# Reading a Nanobody Interface on a Polyketide Cyclase-Family Protein

The target is a polyketide cyclase/dehydrase/lipid transport protein from Intrasporangiaceae, possibly one domain of a longer chain. The binder is a nanobody, a single antibody domain that reaches its target mostly through three loops, CDR1 to CDR3. Residues are numbered sequentially along each chain, not by an antibody scheme.

The chemical problem is a mixed surface. The target offers nonpolar strand residues, including Ala9, Phe10, Val11, Trp90, Ile94 and Val105, with charged Arg7, Arg13, Asp73, Glu76 and Glu109 among them. A binder has to cover the greasy part without stranding charge there, and still satisfy the charged groups around it.

Every structure here is a computed model, and the effect of each sequence change is inferred from how a structure predictor rates the interface, not from a laboratory measurement.

Target sequence: MVTVMRRFAFVDRWLLPARPGEVFEVLADVDGYPRWWPEVRSMRRIDDCRGTAVVRSRLPMNLHLQMTRETVDPDEGVLRVGIRGDLLGWAQWIVIDEGEGTAAVFTQEVEPAKRAWRAAASAAPVLGRHLLVRNHEAMMHSGRASLARYLRTGPAGPAGAG

Starting nanobody, the first baseline: QVQLVESGGGLVQAGDSLTLSCAASGRTKLVQAMGWFRQHPGKEREFVASIRLDDGITYYADSVKGRFTISRDDVKNMVYLQMNSLKPEDTAVYYCAASYVRWGLDSPDLYVYWGQGTQVTVSS

Backbone model:
């Protein structure tokens, strides 16, 4: 029973050298993502609950996403959005106090739309799936490193320096 | 956050049955699946069974199919593992885990919350 493998589930754990509140505030600042996460090329607010983003990682294609706020819970450290456009599903951050630092746990369940799937799977569905998984991994590796750097230097520049 | 507490482990004889329980508490609304994993001494955790909470679909490792049954009680916020026809090779620490995703549920990497585990020992 092999159904089309267009559905993806991801869990990525980022260990960050900052306090949980600081991490949560950066991740909750949806307009700020392009300032630190290179693969988030743009973000545009539509209203209080909705926005659009353009995301590009290693694959030579831009993903155009429409996002809807579902959860903002600072007490439980949860941020969740619904996703439509080139990906269909949701993404979520869970910010966990690890004592010596903070874990930002990214969870995501998405299905690429036909346009995005066709672009990635033009050779074969198995290869296309592997390329999308590697594309996600590259984006997440880049994001972790960039957020760690951003937290050390502050959102507008080094804290206390400037 | 979600807390998971396993119970029901113990020492039994080969051929016996045992039921493990997992109580979930905290912010469980967004949890989409729960599963059982086990860890033999010196080995990595291996998948045993999972259940999707919205539709009740279950998956089992080949080594336990036909012997183990995962089930849930939504009112009590509990998940169970009924283990029948136990064998010495079933001896392990059994862990309950919870996931926000509905696919890839045989991978421990996709589970965010874990219990502390309960020992099951099956003697011949």
């Amino acid at each position: 029973m092999v159904t089309v493998m267009r559905r993806f589930a991801f869990v990525d754990r980022w260990l960050l050298p900052a306090r949980p509140g600081e991490v949560f505030e950066v991740l909750a600042d949806v307009d700020g993502y392009p300032r630190w996460w290179p693969e988030v090329r743009s973000m545009r607010r539509i209203d209080d609950c909705r926005g659009t983003a353009v995301v590009r990682s290693r694959l030579p294609m831009n993903l155009h996403l429409q996002m809807t706020r579902e959860t903002v819970d600072p007490d439980e450290g949860v941020l969740r959005v619904g996703i439509r456009g080139d990906l269909l599903g949701w993404a979520q951050w869970i910010v966990i106090d690890e004592g010596e630092g903070t874990a930002a746990v990214f969870t995501q369940e998405v299905e690429p739309a036909k346009r995005a799937w066709r672009a990635a799977a033009s050779a074969a569905p198995v290869l296309g799936r592997h390329l999308l998984v590697r594309n996600h991994e590259a984006m997440m590796h880049s994001g972790r490193a960039s957020l760690a750097r951003y937290l050390r230097t502050g959102p507008a520049g080094p804290a206390g320096a400037g | 956050q979600v807390q998971l507490v396993e119970s029901g482990g113990g020492l039994v004889q080969a051929g016996d049955s045992l039921t493990l329980s997992c109580a979930a508490s905290g912010r469980t609304k967004l949890v989409q699946a729960m599963g059982w994993f086990r860890q033999h001494p010196g080995k990595e955790r291996e998948f045993v069974a999972s259940i999707r909470l919205d539709d009740g679909i279950t998956y089992y490792a080949d080594s336990v199919k036909g012997r183990f049954t995962i089930s849930r009680d939504d009112v009590k916020n509990m998940v169970y593992l009924q283990m029948n026809s136990l064998k010495p090779e079933d001896t392990a620490v059994y862990y309950c885990a919870a996931s926000y995703v509905r696919w890839g549920l045989d991978s421990p990497d996709l589970y965010v919350y874990w219990g502390q585990g309960t020992q099951v020992t099956v003697s011949s």

In the starting model, CDR3 does most of the work. CDR1 adds binder Arg27, which forms a salt bridge with target Asp73 and lies against Glu76. The framework adds Gln1, whose backbone hydrogen-bonds to Glu76 while the residue rests on Ile96.

## p.Arg102Gly with p.Trp103Gly

Both mutations sit in CDR3. In the baseline, the backbone of binder Arg102 hydrogen-bonds to target Glu109, and Trp103 covers Arg7 and Glu109. The double variant is expected to weaken binding. Neither glycine is placed with confidence in the model. Glycine has no side chain, so the likely loss is the surface that Trp103 covered, though the pair cannot be separated. The baseline stays as it was.

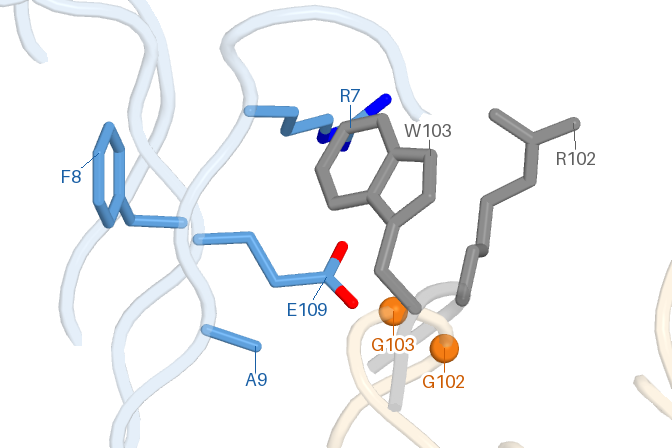
Close-up of p.Arg102Gly and p.Trp103Gly, with the old side chains gray, the new ones orange and target residues Arg7, Phe8, Ala9 and Glu109 blue. Here and below, any dashes link polar atoms that lie close in one sampled model; the text goes by what most predictions agree on, which may be fewer bonds.

## p.Arg102Lys

This mutation tests Arg102 alone, swapping one positive side chain for another. The old residue's listed contact is its backbone hydrogen bond to target Glu109. Modelled as a single variant, its verdict is detrimental. Lys102 keeps that backbone bond, and binder Trp103 gains one to Glu109 as well, but binder Val112 loses its packing on Val105. That lost nonpolar contact may account for the result; the contacts at position 102 itself do not. The starting design remains the baseline.

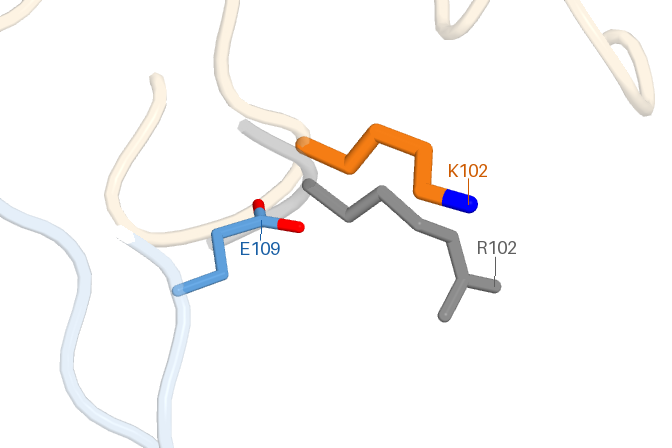
Close-up of p.Arg102Lys beside target Glu109.

## p.Tyr100Met with p.Tyr111Gly

Two CDR3 tyrosines change. Binder Tyr100 packs on target Ile94 and Thr107, while Tyr111 uses its backbone to hydrogen-bond to Arg13. Predicted binding of this binder to the target, given both mutations, drops sharply. The model is unsure where either new residue sits. Glycine makes a chain more flexible, which may unsettle the backbone near Arg13, but the share owed to Met100 is unknown. The baseline is unchanged.

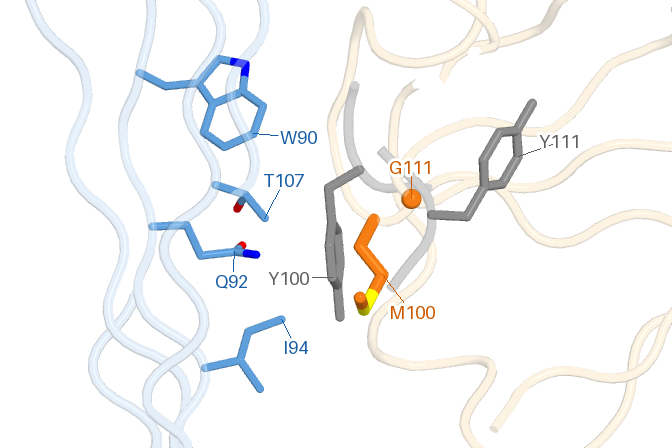
Close-up of p.Tyr100Met and p.Tyr111Gly, with target Trp90, Gln92, Ile94 and Thr107.

## p.Trp103Glu with p.Tyr111Glu

Here two aromatic residues become acidic. Trp103 covers target Arg7 and Glu109, and the backbone of Tyr111 bonds to Arg13. Annotation for the pair: probably a much worse binder, by the model's estimate. Neither glutamate settles into a reliable position. Each has an arginine nearby that could in principle attract it, yet Glu103 would also face the like charge of Glu109, a plausible part of the problem. The baseline carries on unaltered.

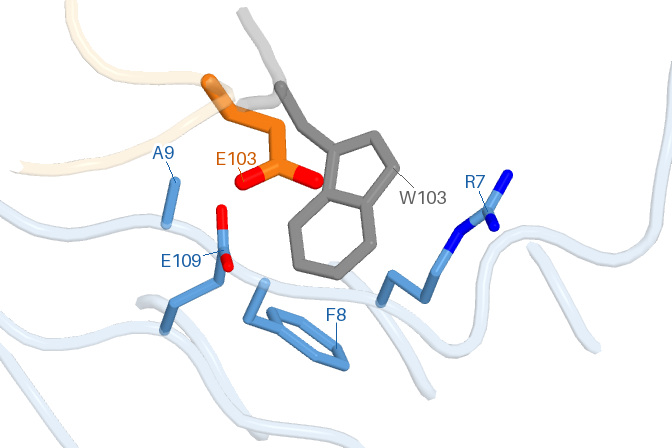
Close-up of p.Trp103Glu, the variant laid onto the baseline's pose, with target Arg7, Phe8, Ala9 and Glu109.

## p.Val101Tyr with p.Trp103Ile

Binder Val101 lies against target Ala9, Trp90 and Glu109; Trp103 touches Arg7 and Glu109. One mutation enlarges a side chain and the other shrinks one. Together they are expected to weaken binding greatly. Both new residues lack a dependable placement. Tyrosine is much bulkier than valine and may not fit the space Val101 occupies, although p.Trp103Ile could share the blame. The baseline is retained.

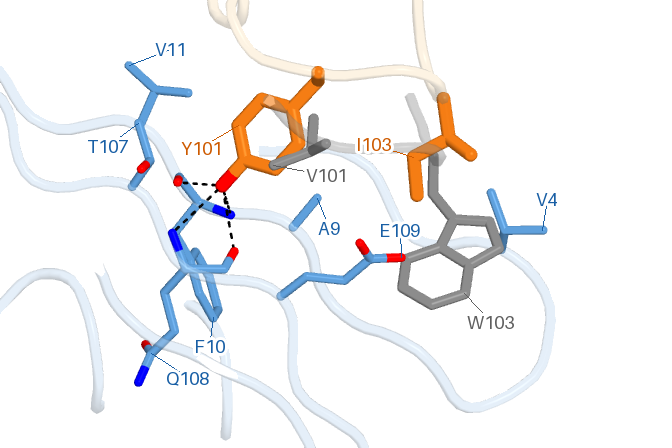
Close-up of p.Val101Tyr and p.Trp103Ile, with target Val4, Ala9, Phe10, Val11, Thr107, Gln108 and Glu109.

## p.Arg27Tyr with p.Val101Ile

This variant pairs CDR1 with CDR3. Arg27 holds its salt bridge to target Asp73 and its contact with Glu76; Val101 packs on Ala9, Trp90 and Glu109. Modelled together, the verdict is strongly detrimental. Confidence in the position of both replacements is lost. Tyrosine carries no positive charge to pair with Asp73, a likely cost, but the variant does not show how much comes from the larger Ile101. The baseline stands.

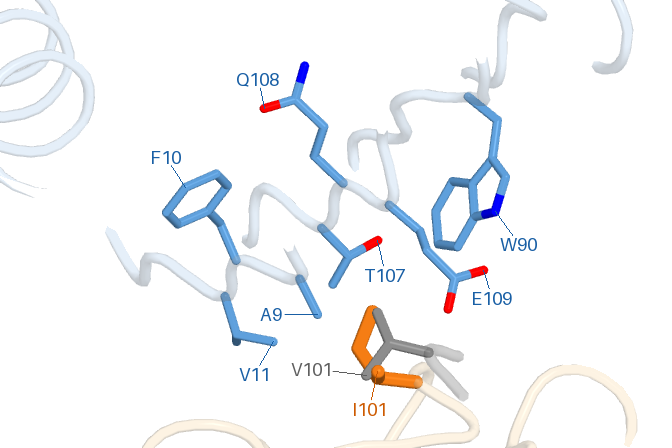
Close-up of p.Val101Ile, with target Ala9, Phe10, Val11, Trp90, Thr107, Gln108 and Glu109.

## p.Leu110Val

Binder Leu110, late in CDR3, packs on target Ala9, Phe10 and Val11, a wholly nonpolar patch. The mutation keeps the side chain nonpolar but shortens it. Predicted binding of this binder to the target, given p.Leu110Val, drops. Val110 has no trustworthy position in the model. Since polarity barely changes, the shorter reach of valine is the likelier cause. Leu110 stays in the baseline.

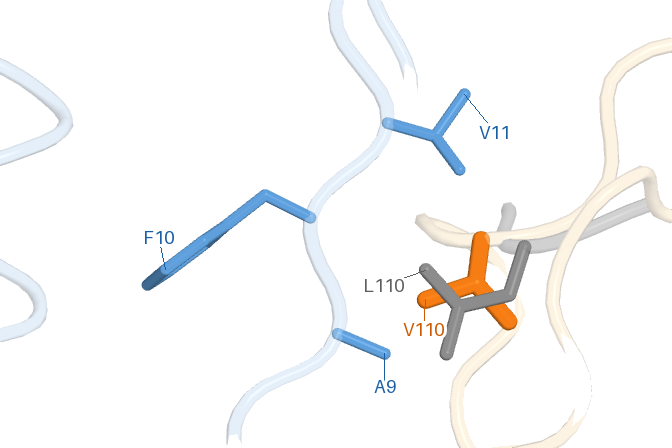
Close-up of p.Leu110Val against target Ala9, Phe10 and Val11.

## p.Tyr100Glu with p.Leu110Asp

Acidic residues now replace two that meet nonpolar surface: Tyr100 on target Ile94 and Thr107, and Leu110 on Ala9, Phe10 and Val11. Annotation for the pair: probably a far worse binder, as computed. Neither acid is confidently positioned. Burying a negative charge against nonpolar side chains is costly, which probably applies to Asp110 and perhaps to Glu100 too. Neither mutation is kept.

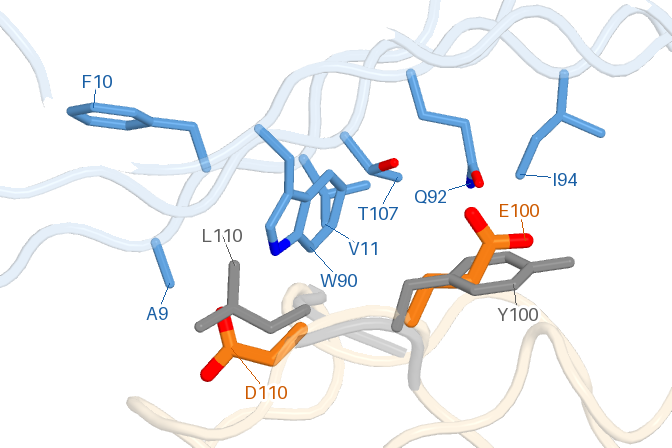
Close-up of p.Tyr100Glu and p.Leu110Asp, the variant laid onto the baseline's pose, with target Ala9, Phe10, Val11, Trp90, Gln92, Ile94 and Thr107.

## p.Val101Ile with p.Val112Ala

Val101 packs on target Ala9, Trp90 and Glu109, and Val112 packs on Val105. The first mutation adds a little bulk; the second removes some. The pair is expected to weaken binding severely. The model commits to no clear position for either residue. Alanine offers less nonpolar surface to Val105, while Ile101 may be too large; the contacts cannot divide the effect. Both valines remain in the baseline.

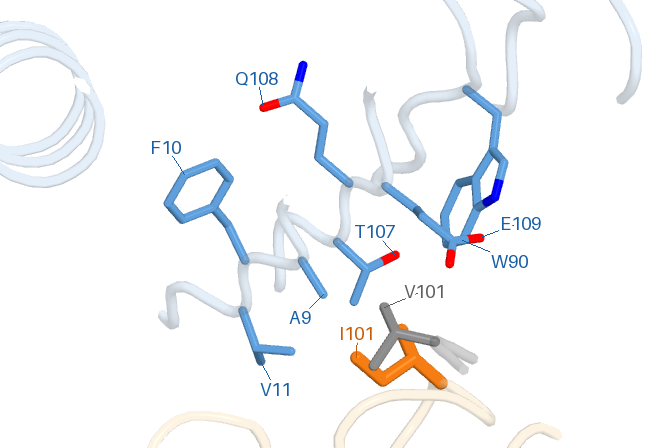
Close-up of p.Val101Ile, with target Ala9, Phe10, Val11, Trp90, Thr107, Gln108 and Glu109.

## p.Leu110Met

Position 110 is changed alone again. Leu110 packs on target Ala9, Phe10 and Val11, and methionine is a longer, more flexible nonpolar side chain. Modelled as a single variant, its verdict is beneficial. Met110 keeps Ala9 and Val11 but not Phe10, and the side chain of binder Gln1 gains a hydrogen bond to the backbone of target Val95. Methionine's flexibility may help it settle on this patch. Met110 is carried forward in the new baseline.

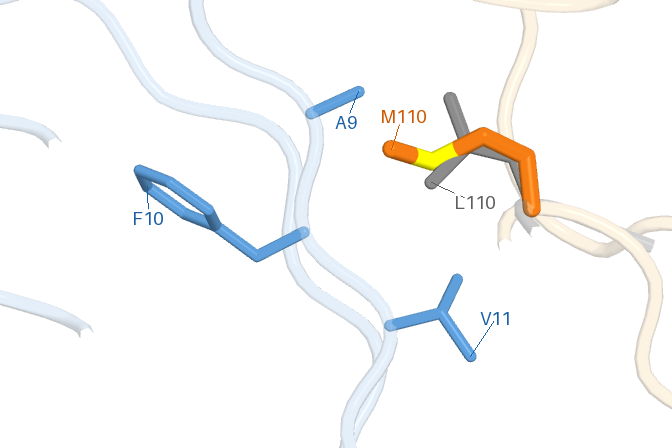
Close-up of p.Leu110Met against target Ala9, Phe10 and Val11.

## p.Val101Glu

This single mutation puts a negative charge where Val101 packs on target Ala9, Trp90 and Glu109. Predicted binding of this binder to the target, given p.Val101Glu, drops sharply. Glu101 finds no well-defined place in the model. The probable reason is charge: the new acid meets nonpolar surface and the like charge of Glu109. The baseline keeps Val101, along with Met110.

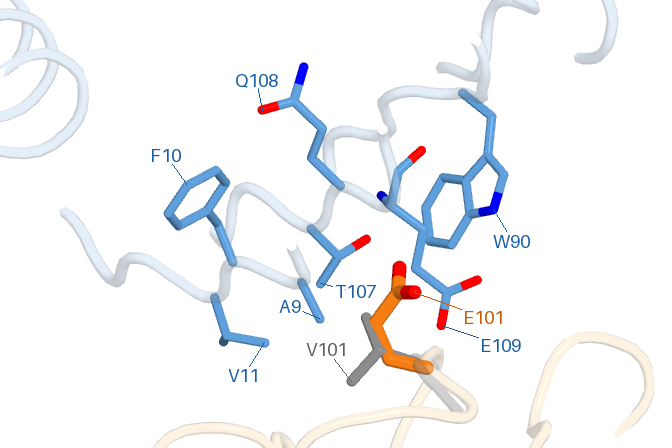
Close-up of p.Val101Glu, the variant laid onto the baseline's pose, with target Ala9, Phe10, Val11, Trp90, Thr107, Gln108 and Glu109.

## p.Arg27His with p.Tyr100Val

In CDR1, Arg27 forms the salt bridge with target Asp73 and touches Glu76. In CDR3, Tyr100 packs on Ile94 and Thr107. Annotation for the pair: probably a much better binder, by prediction. His27 gives up the salt bridge but stays against Glu76, and Val100 still covers Ile94 and Thr107. Binder Leu30 now packs on Val78, and Met110 regains Phe10. The added nonpolar contacts may explain the gain, though neither mutation can claim it alone. Both join the baseline.

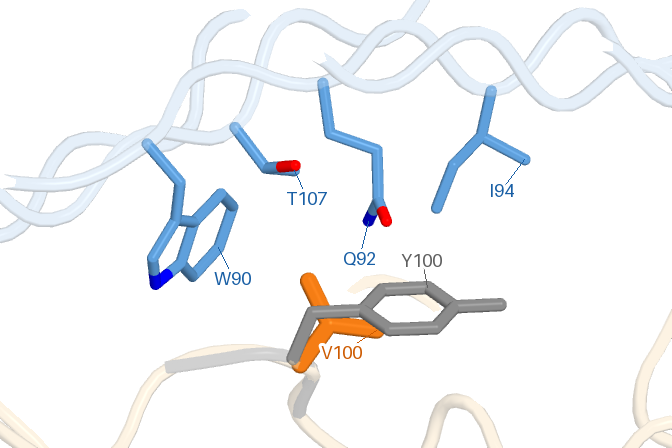
Close-up of p.Tyr100Val, with target Trp90, Gln92, Ile94 and Thr107.

## p.Lys29Ser with p.Val100Tyr

Binder Lys29, in CDR1, has no steady target contact. Val100 packs on target Ile94 and Thr107, and this mutation restores the original tyrosine. The pair is expected to weaken binding. Ser29 also lacks a steady contact, and Tyr100 touches the same two residues as valine did, but Leu30 loses Val78. That loss may matter; which mutation causes it is unclear. The baseline keeps Lys29 and Val100.

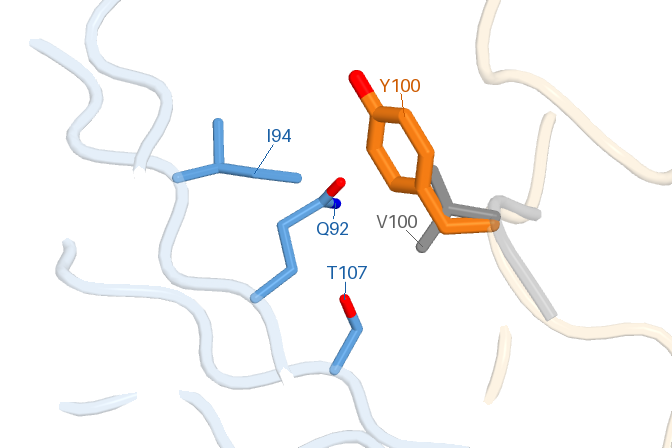
Close-up of p.Val100Tyr, with target Gln92, Ile94 and Thr107.

## p.Arg102His with p.Trp103Leu

In the current baseline, Arg102 meets target Glu109 through its backbone hydrogen bond, a salt bridge and packing. Trp103 packs on Arg7, Ala9 and Glu109. Modelled together, the verdict is beneficial. His102 keeps the backbone bond and the packing, and trades the salt bridge for a further hydrogen bond to Glu109. Leu103 holds Arg7 and Ala9 but leaves Glu109. A smaller nonpolar residue may suit position 103 once His102 attends to the acid, though the two effects are not separated. Both mutations enter the baseline.

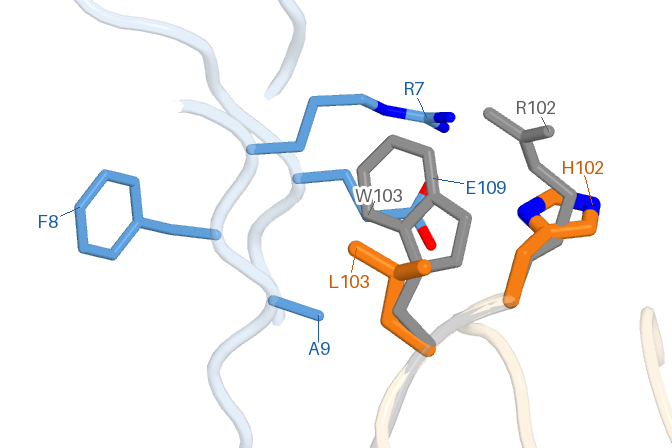
Close-up of p.Arg102His and p.Trp103Leu, with target Arg7, Phe8, Ala9 and Glu109.

## p.Val100Tyr with p.Leu103Ser

Tyrosine is tried at position 100 once more, replacing the valine on target Ile94 and Thr107, while a small polar serine replaces Leu103 on Arg7 and Ala9. Predicted binding of this binder to the target, given both mutations, drops sharply. Tyr100 adds Gln92 to its contacts, but Ser103 only grazes Ala9 and Glu109. Leu30 shifts from Val78 to Arg80, and Met110 loses Phe10. Less nonpolar contact is the likely common thread, with the blame still shared. The baseline does not change.

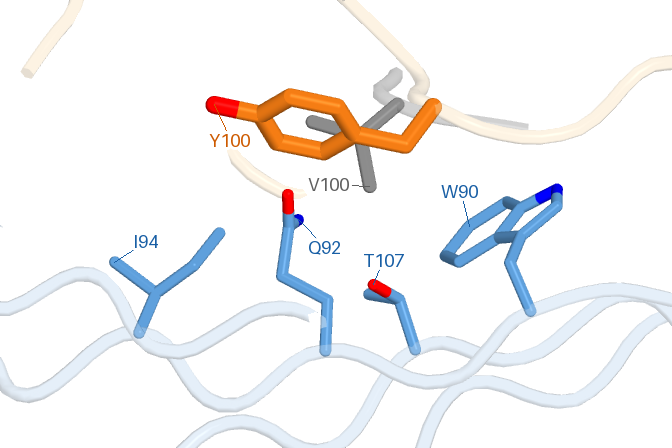
Close-up of p.Val100Tyr, with target Trp90, Gln92, Ile94 and Thr107.

## The design that comes out best

The best design is the baseline that carries p.Leu110Met, p.Arg27His, p.Tyr100Val, p.Arg102His and p.Trp103Leu. It is predicted to bind far better than the start, and its interface is modelled with confidence.

Final nanobody: QVQLVESGGGLVQAGDSLTLSCAASGHTKLVQAMGWFRQHPGKEREFVASIRLDDGITYYADSVKGRFTISRDDVKNMVYLQMNSLKPEDTAVYYCAASVVHLGLDSPDMYVYWGQGTQVTVSS

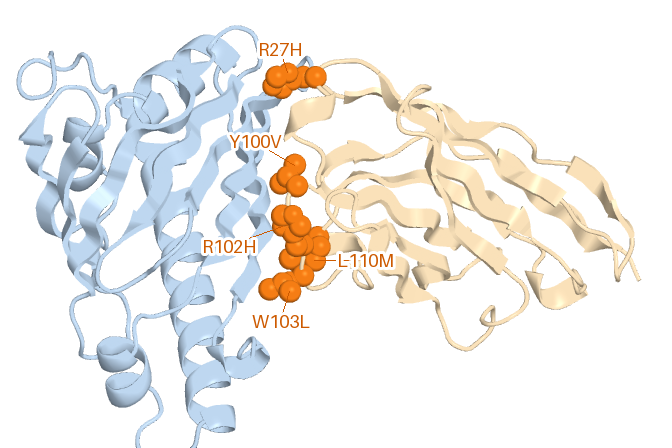
The whole final complex, with the target pale blue, the binder pale orange and the side chains that differ from the start shown as orange spheres.

## What this target wants from a binder

The predictions favor a CDR3 that lays nonpolar side chains on the strands and meets Glu109 at one point. Position 110 is the clearest case: methionine is favored over leucine on target Ala9, Phe10 and Val11, and the shorter valine is disfavored. Position 101, facing Ala9, Val11, Trp90 and Glu109, favors valine. Glutamate alone is strongly disfavored there, while tyrosine and isoleucine appear only in poor pairs.

Position 100 seems to want a compact nonpolar residue against Ile94 and Thr107. Valine came in with a strong gain and tyrosine returned with losses, but always beside another mutation. Position 102 should keep its backbone bond to Glu109. Histidine looks suitable there, though only alongside Leu103, and lysine alone is disfavored. At position 103, leucine on Arg7 and Ala9 fits the best model; glycine, glutamate, isoleucine and serine all sit in losing pairs.

Around this core, His27 against Glu76, Leu30 on Val78 and Val112 on Val105 are worth preserving, as are the backbone bond from Gln1 to Glu76 and the native Tyr111, whose replacements fared badly only in pairs. Above all, the predictions advise against placing acids on the nonpolar strands or near Glu109, and against trimming side chains that cover them.